# Side-chain choices in a minibinder against a STAS/SEC14 protein

The starting design is an 80-residue, four-helix minibinder that sits across a largely hydrophobic helix of its target, a STAS/SEC14 domain-containing protein from Micrococcaceae. All structures and binding effects here are computed, not measured, and may be mistaken.

Target: MNYCQGGYKNSEDEDRMRSLDIADKGTMDLTDGFLRLRWRAGETIGPDEAHAALGAIDALGQGASLPMLIHVQGVNFSRAARRIFPSPSRVSRIALLGSSPVDYVIALFVLRMIPLPFPIRYFTSSQEAITWLRRDRE

Starting binder: NDKKEIFEILDKMNEPEGKITAKESIKFLKKELKKAKSKKAKEFAEIGIRLAKMYEDDEDDYSEKEIKKLLEKAEILLEN

Co-folded model of the target and the binder:
Amino acid sequence: MNYCQGGYKNSEDEDRMRSLDIADKGTMDLTDGFLRLRWRAGETIGPDEAHAALGAIDALGQGASLPMLIHVQGVNFSRAARRIFPSPSRVSRIALLGSSPVDYVIALFVLRMIPLPFPIRYFTSSQEAITWLRRDRE
Amino acid sequence: NDKKEIFEILDKMNEPEGKITAKESIKFLKKELKKAKSKKAKEFAEIGIRLAKMYEDDEDDYSEKEIKKLLEKAEILLEN
Repeated sequence: MNYCQGGYKNSEDEDRMRSLDIADKGTMDLTDGFLRLRWRAGETIGPDEAHAALGAIDALGQGASLPMLIHVQGVNFSRAARRIFPSPSRVSRIALLGSSPVDYVIALFVLRMIPLPFPIRYFTSSQEAITWLRRDRE
Repeated sequence: NDKKEIFEILDKMNEPEGKITAKESIKFLKKELKKAKSKKAKEFAEIGIRLAKMYEDDEDDYSEKEIKKLLEKAEILLEN
């Protein structure tokens, strides 16, 4: 709530929200009411990177349960990283945004293979992903 | 087009919002393997079953090299 009413008047250009570095492999910001995690293409995400992302969710979300967009284009994930996911009190749903067929396979087989406590879905269109993130499911 | 069947499998797996388990994926993929018309879709379903079985077991990560090999095989099917 308070993020939407922020007092960021002096530099309300394109950098309205802060971007946090995630383990030197990606960035996270809170923009337009949802979290955006952007992993760099070619990176491999393991448990350390997943834990760093959880810390950034805490720092940016400040107790709110927010929808989240994760850019997964060209990113590999270790098996161990799948056990490290946010609680539903911190993230209400996750949209995975990829571009290649391999991104789709990784999203479905690496990132979704456990019962998750929130909705998670793969998209190739950011417009469709954002539309889905804005649905009121709760 | 050979890849079309593979994308249909993936799209069906994407339909359940965050509720599909490895065990449920294995059941689904075994059905898709039996229905598959193309050789590539059969190969993909077999790769998918192997991937899902490895994620069903969360004992340790001894399978990381095998997971990478399976993903590379899937990539070859999807690129060619």

Binder helix 1 lies against target Y104, L108 and R112, and the following loop reaches target R121 and W132. Helices 2 and 3 cover target F109 and M113, while helix 4 runs from target R79 to P101.

Each mutant is built on and compared with the template, meaning the best design so far. Replacements are always in the binder, and target residues are labelled as such.

## Helix 1 and the loop that follows

The first mutant, F7Y, A22F, D58Q and A74V, ranks worse than the start. Y7 keeps target P101 but leaves Y104, and binder E64 stops packing against target R79. Those losses may outweigh the gains: F22 on target M113 and I114, V74 on target V105, and a hydrogen bond from Q58 to target R83.

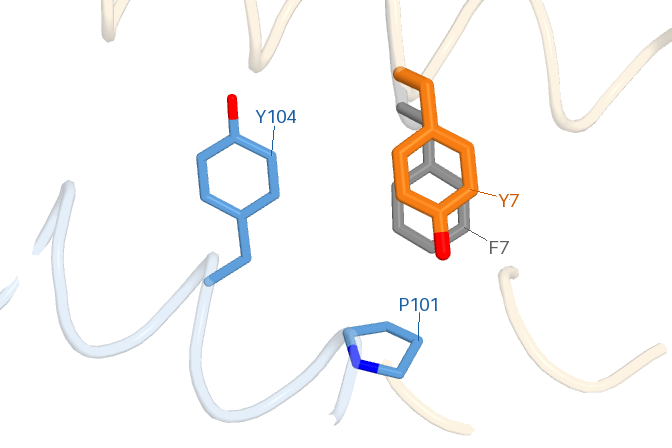
F7Y beside target P101 and Y104, with the old side chain gray, the new one orange and target residues blue. These views use one predicted model apiece and draw its polar contacts as dashes; the text counts only contacts that most of the models share.

With F7Y, L10V, Y55S and L71V, predicted affinity decreases sharply. No reliable bound arrangement emerges, so only the old contacts offer clues. L10 covers target Y104, V105 and L108, Y55 covers target R79, R82 and V110, and L71 meets target I106. Shrinking all three plausibly removes too much packing surface.

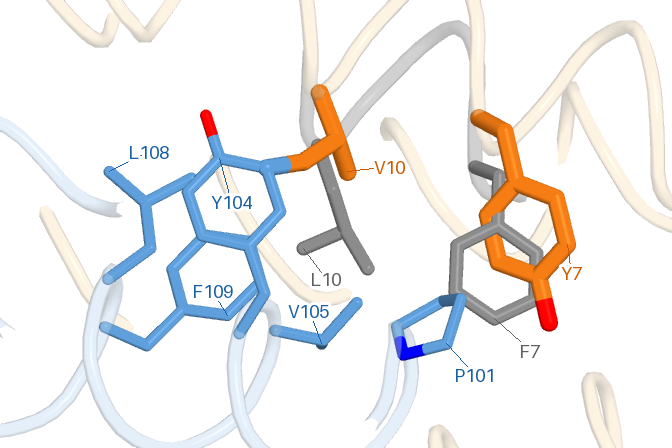
L10V and F7Y with target P101, Y104, V105, L108 and F109.

Combining E17D, I20V, E75Q and L78Y scores far below the template. E17 forms a salt bridge with target R121 and a hydrogen bond to W132, whereas D17, one methylene shorter, holds no lasting contact. The other replaced positions keep their partners, so lost reach is a likely contributor, although some packing elsewhere also disappears.

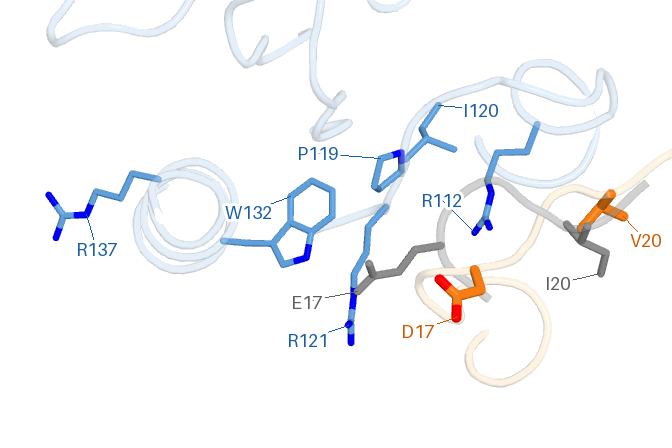
E17D and I20V near target R112, R121 and W132.

The pair E15D and T21N ranks worse. N21 gains packing against target P115, while position 15 merely goes from grazing target R121 to grazing R112. The cost may be indirect, since binder N14 loses its hydrogen bonding to target R112 and binder L29 comes off target F109.

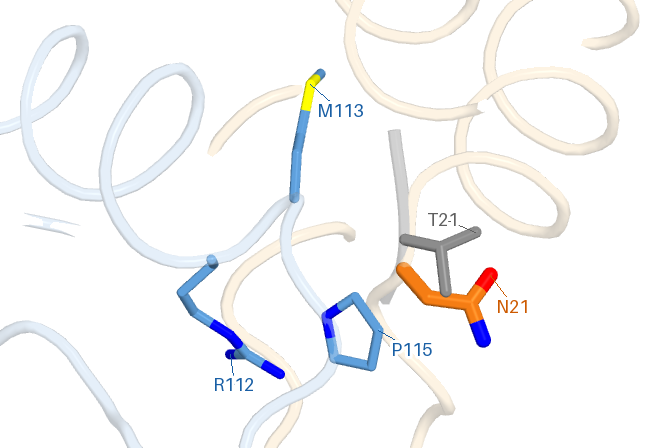
T21N next to target R112, M113 and P115.

## Helix 3 and the arginine patch

A mutant carrying L29F, Y55W, D60L and L78I ranks far worse. It cannot be placed on the target with confidence. In the template, L29 already rests on target F109 and Y55 on target R79, R82 and V110, so larger rings might crowd the interface. D60L also removes a negative charge near target R79.

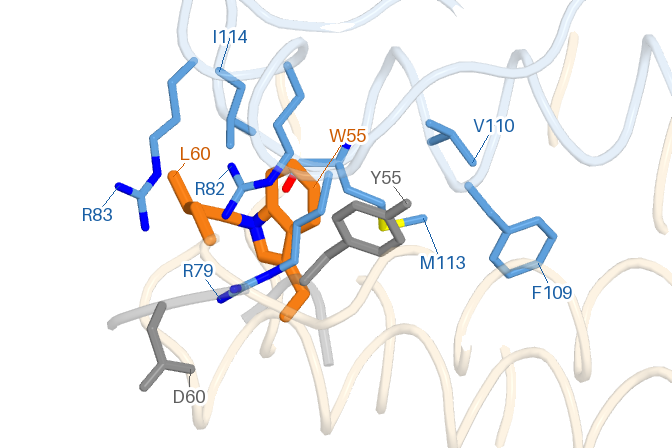
Y55W and D60L, overlaid on the template's pose, near target R79, R82, R83 and V110.

Predicted affinity decreases with P16E, A52G, Y55Q and D58E. G52 gives up most of alanine's contact with target M113. Q55 trades the tyrosine's contacts for packing on target M113 and a hydrogen bond to the F109 backbone. E16 retains a backbone hydrogen bond to target R112, and E58 makes one to target R83. Glycine's poor helix propensity could contribute, as could binder N14 losing its side-chain bond to target R112.

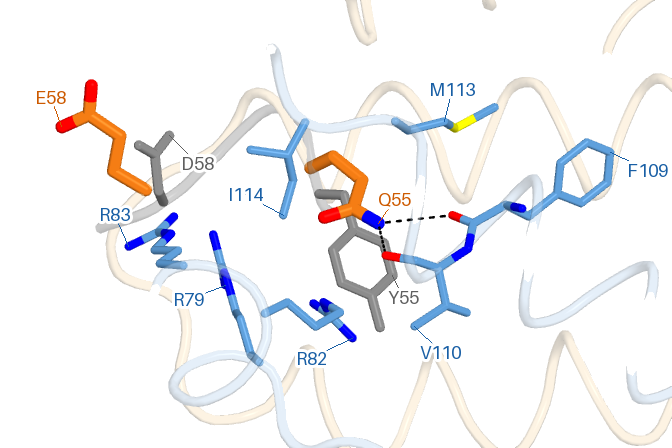
Y55Q and D58E among target R79, R82, R83, F109 and M113.

## The first loop and the end of helix 4

Together, K19I, I20T, T21N and E75Q score above the starting design and give the new template. The I19 backbone now hydrogen-bonds to target R112, while T20 and N21 only brush the surface. Q75 keeps target V102, bonds to its backbone and adds packing on V105. A neutral amide may suit this hydrophobic patch better than a carboxylate. Still, T21N and E75Q have each appeared in a lower-ranking mutant, so neither guarantees a gain.

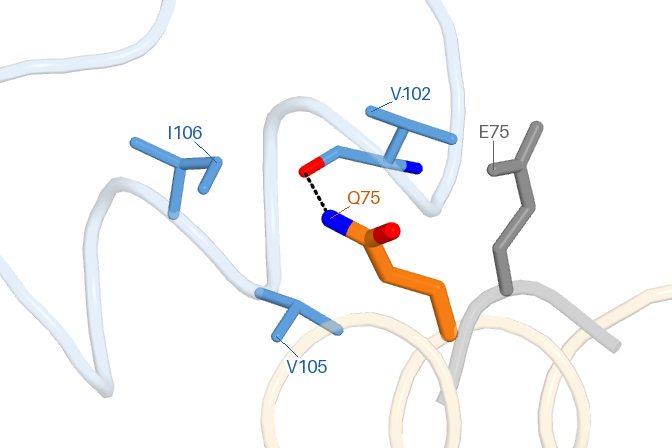
E75Q against target V102, V105 and I106.

Adding F7Y and E79L increases predicted affinity, and both are carried forward. Y7 lies on target Y104 just as F7 does. L79 reaches target P101, where the glutamate has no stable partner, and the N21 backbone pairs with that of target R112. Extra hydrophobic coverage is a reasonable explanation, though the two replacements are not separated.

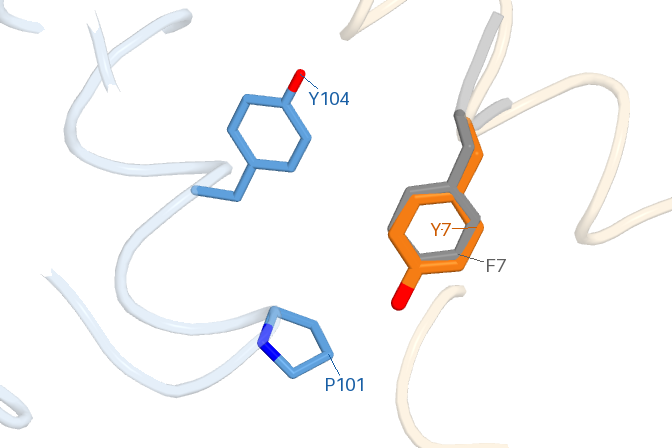
F7Y alongside target P101 and Y104.

## Around target R112 and Y122

The set N14Q, Y55W, D58E and E64Y scores far below the template. There is no dependable model of this complex. The replacements touch N14's bond to the target Y122 backbone, Y55's bond to the target F109 backbone, and the salt bridges from D58 and E64 to target R79, R82 and R83. Both mutants containing W55 fail to settle, suggesting that tryptophan fits poorly there.

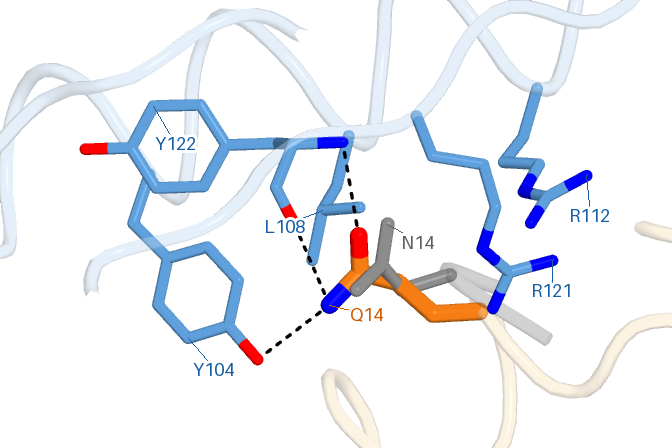
N14Q with target Y104, L108, R112, R121 and Y122.

Next come Y7K, N14Q, T20I and L71I, which rank worse. K7 loses the ring's contact with target Y104, and binder I19 loses its backbone bond to target R112. Q14 preserves the asparagine's hydrogen bonds, I20 gains packing on target R112, and I71 stays on target V110. The missing aromatic ring is therefore a plausible cause.

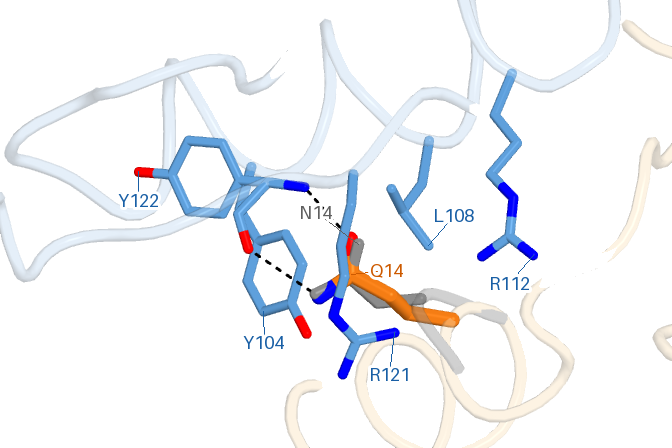
N14Q amid target Y104, L108, R112, R121 and Y122.

Restoring starting residues through Y7F, I19K, T20I and N21T decreases predicted affinity greatly. Positions 19 and 21 lose their backbone bonds to target R112. In exchange, K19 meets target L116, I20 packs on target R112 and bonds to the I114 backbone, and F7 adds target P101. The loop's hold on target R112 may matter, but these contacts do not explain so large a drop.

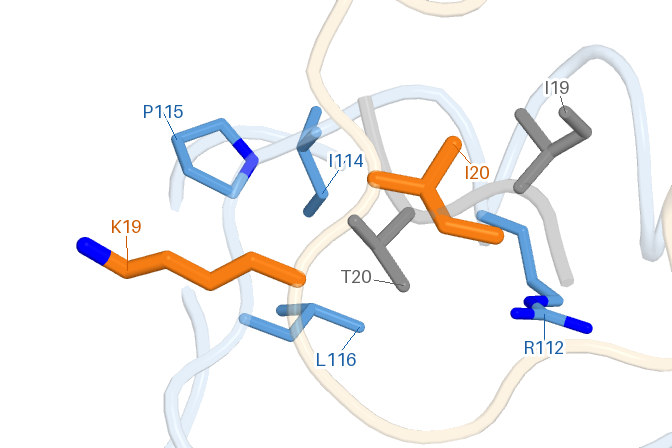
T20I and I19K beside target R112, I114, P115 and L116.

## Helices 3 and 4 and the polar edges

With P16E, Y55M, I67F and K68Q, the design ranks better and becomes the template. Where I67 only skims target R82, F67 packs against R82 and V110. M55 gives up a bond to the target F109 backbone but covers I114 as well as M113. Q68 finds a hydrogen bond to target N76 that the lysine lacks. E16 swaps proline's packing on target R121 for a backbone bond to R112, and neighbouring E17 engages target R121 and W132. Any of these could contribute.

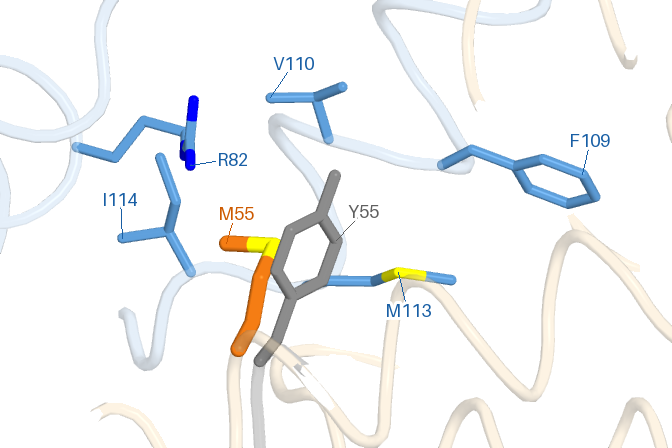
Y55M near target R82, F109, V110, M113 and I114.

The double mutant N14I and Y62Q ranks far worse. I14 still touches target Y104 and L108, but its nonpolar side chain cannot bond to the Y122 backbone, and binder E17 loses its polar links to target R121 and W132. Q62 keeps none of the tyrosine's contacts with target R79 and R82. Both polar edges appear to loosen at once.

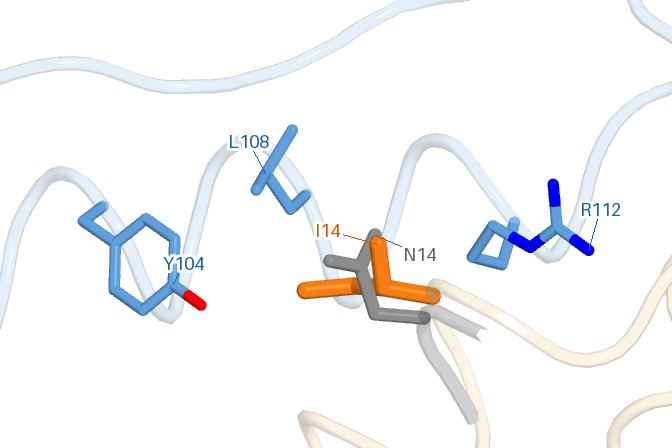
N14I, with the old binder overlaid on the new pose, beside target Y104, L108 and R112.

Predicted affinity decreases steeply for A22V, D61W, E64F and F67A. F64 still lies against target R79 but cannot form the salt bridge with R82, and A67 falls short of target R82 and V110. V22 keeps its backbone bond to target M113, and position 61 remains unengaged. Uncovering target R82 probably matters, though binder E17 and T20 also lose contacts.

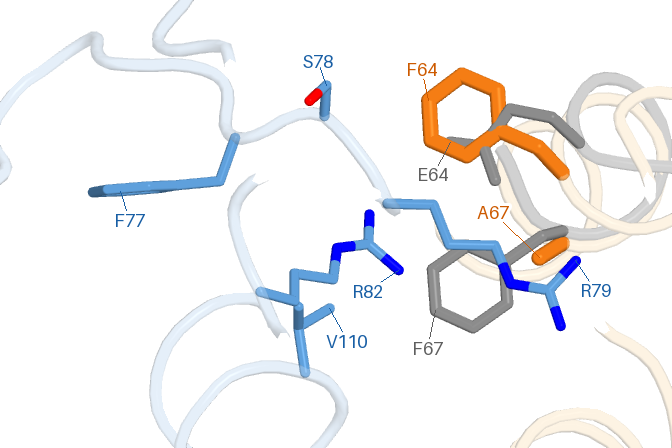
E64F and F67A with target F77, S78, R79, R82 and V110.

## Along the target's hydrophobic helix

A combination of E17D, S25L, L29F and L71N scores well below the template. D17 keeps the salt bridge with target R121 this time, but loses W132. Polar N71 no longer packs against target I106 and V110. L25 and F29 retain target M113 and F109 respectively, yet their bulk might shift the nearby loop, where binder T20 and N21 lose their backbone bonds.

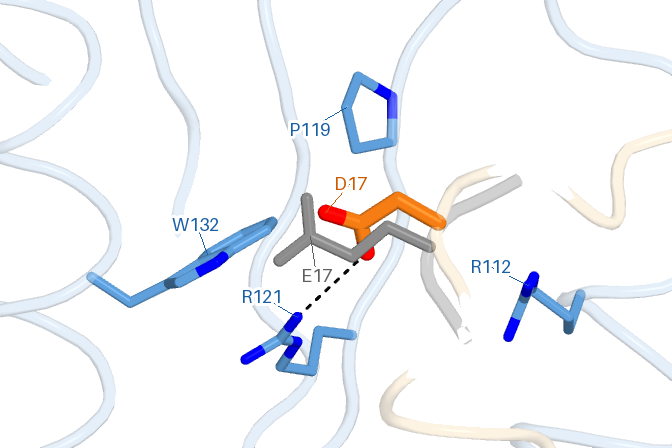
E17D near target R112, P119, R121 and W132.

The mutant with D11I, G48A, F67Q and L71I ranks far worse. I11 loses the aspartate's hydrogen bonding to target Y104, and binder Y7 leaves that ring too. Q67 gives up the phenylalanine's packing, while I71 keeps target V110 but not I106. New contact between A48 and target F109 apparently cannot compensate.

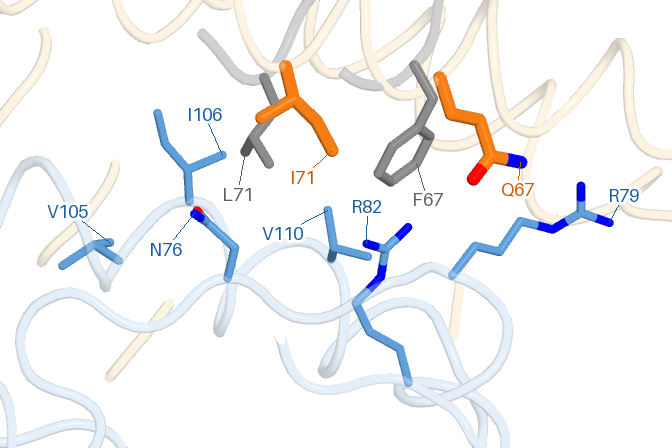
L71I and F67Q among target R79, R82, I106 and V110.

## What this target wants from a binder

The best design comes from the P16E, Y55M, I67F and K68Q mutant, which also inherits F7Y, K19I, I20T, T21N, E75Q and E79L. It ranks far better than the start, and its interface is predicted with confidence.

Final binder: NDKKEIYEILDKMNEEEGITNAKESIKFLKKELKKAKSKKAKEFAEIGIRLAKMMEDDEDDYSEKEFQKLLEKAQILLLN

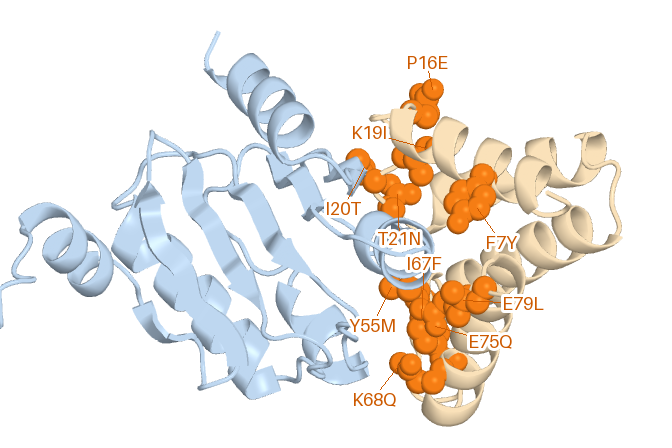
The final complex, with the target pale blue, the binder pale orange and side chains that differ from the start as orange spheres.

Since every mutant combines replacements, preferences at single positions are inferences. The predictions favor broad hydrophobic coverage of the target helix. Binder L10, M13, L29, F44 and L51 surround target L108 and F109, A52 and M55 cover target M113, F67 and L71 meet target V110, and L78 and L79 cap target P101. An aromatic ring at binder position 7 appears to suit target Y104.

Around that core, they favor polar groups with the reach to meet specific partners: D11 for target Y104, an amide at 14 for the target Y122 backbone, glutamate at 17 for target R121 and W132, and glutamines at 68 and 75 for target N76 and V102. Binder D58, Y62 and E64 complement the arginine patch at target R79, R82 and R83, while the first loop offers its backbone to target R112.

The predictions argue against combinations that shorten E17, put tryptophan at 55, make 67 or 71 small or polar, or exchange the polar groups at 11, 14 and 64 for hydrophobic bulk.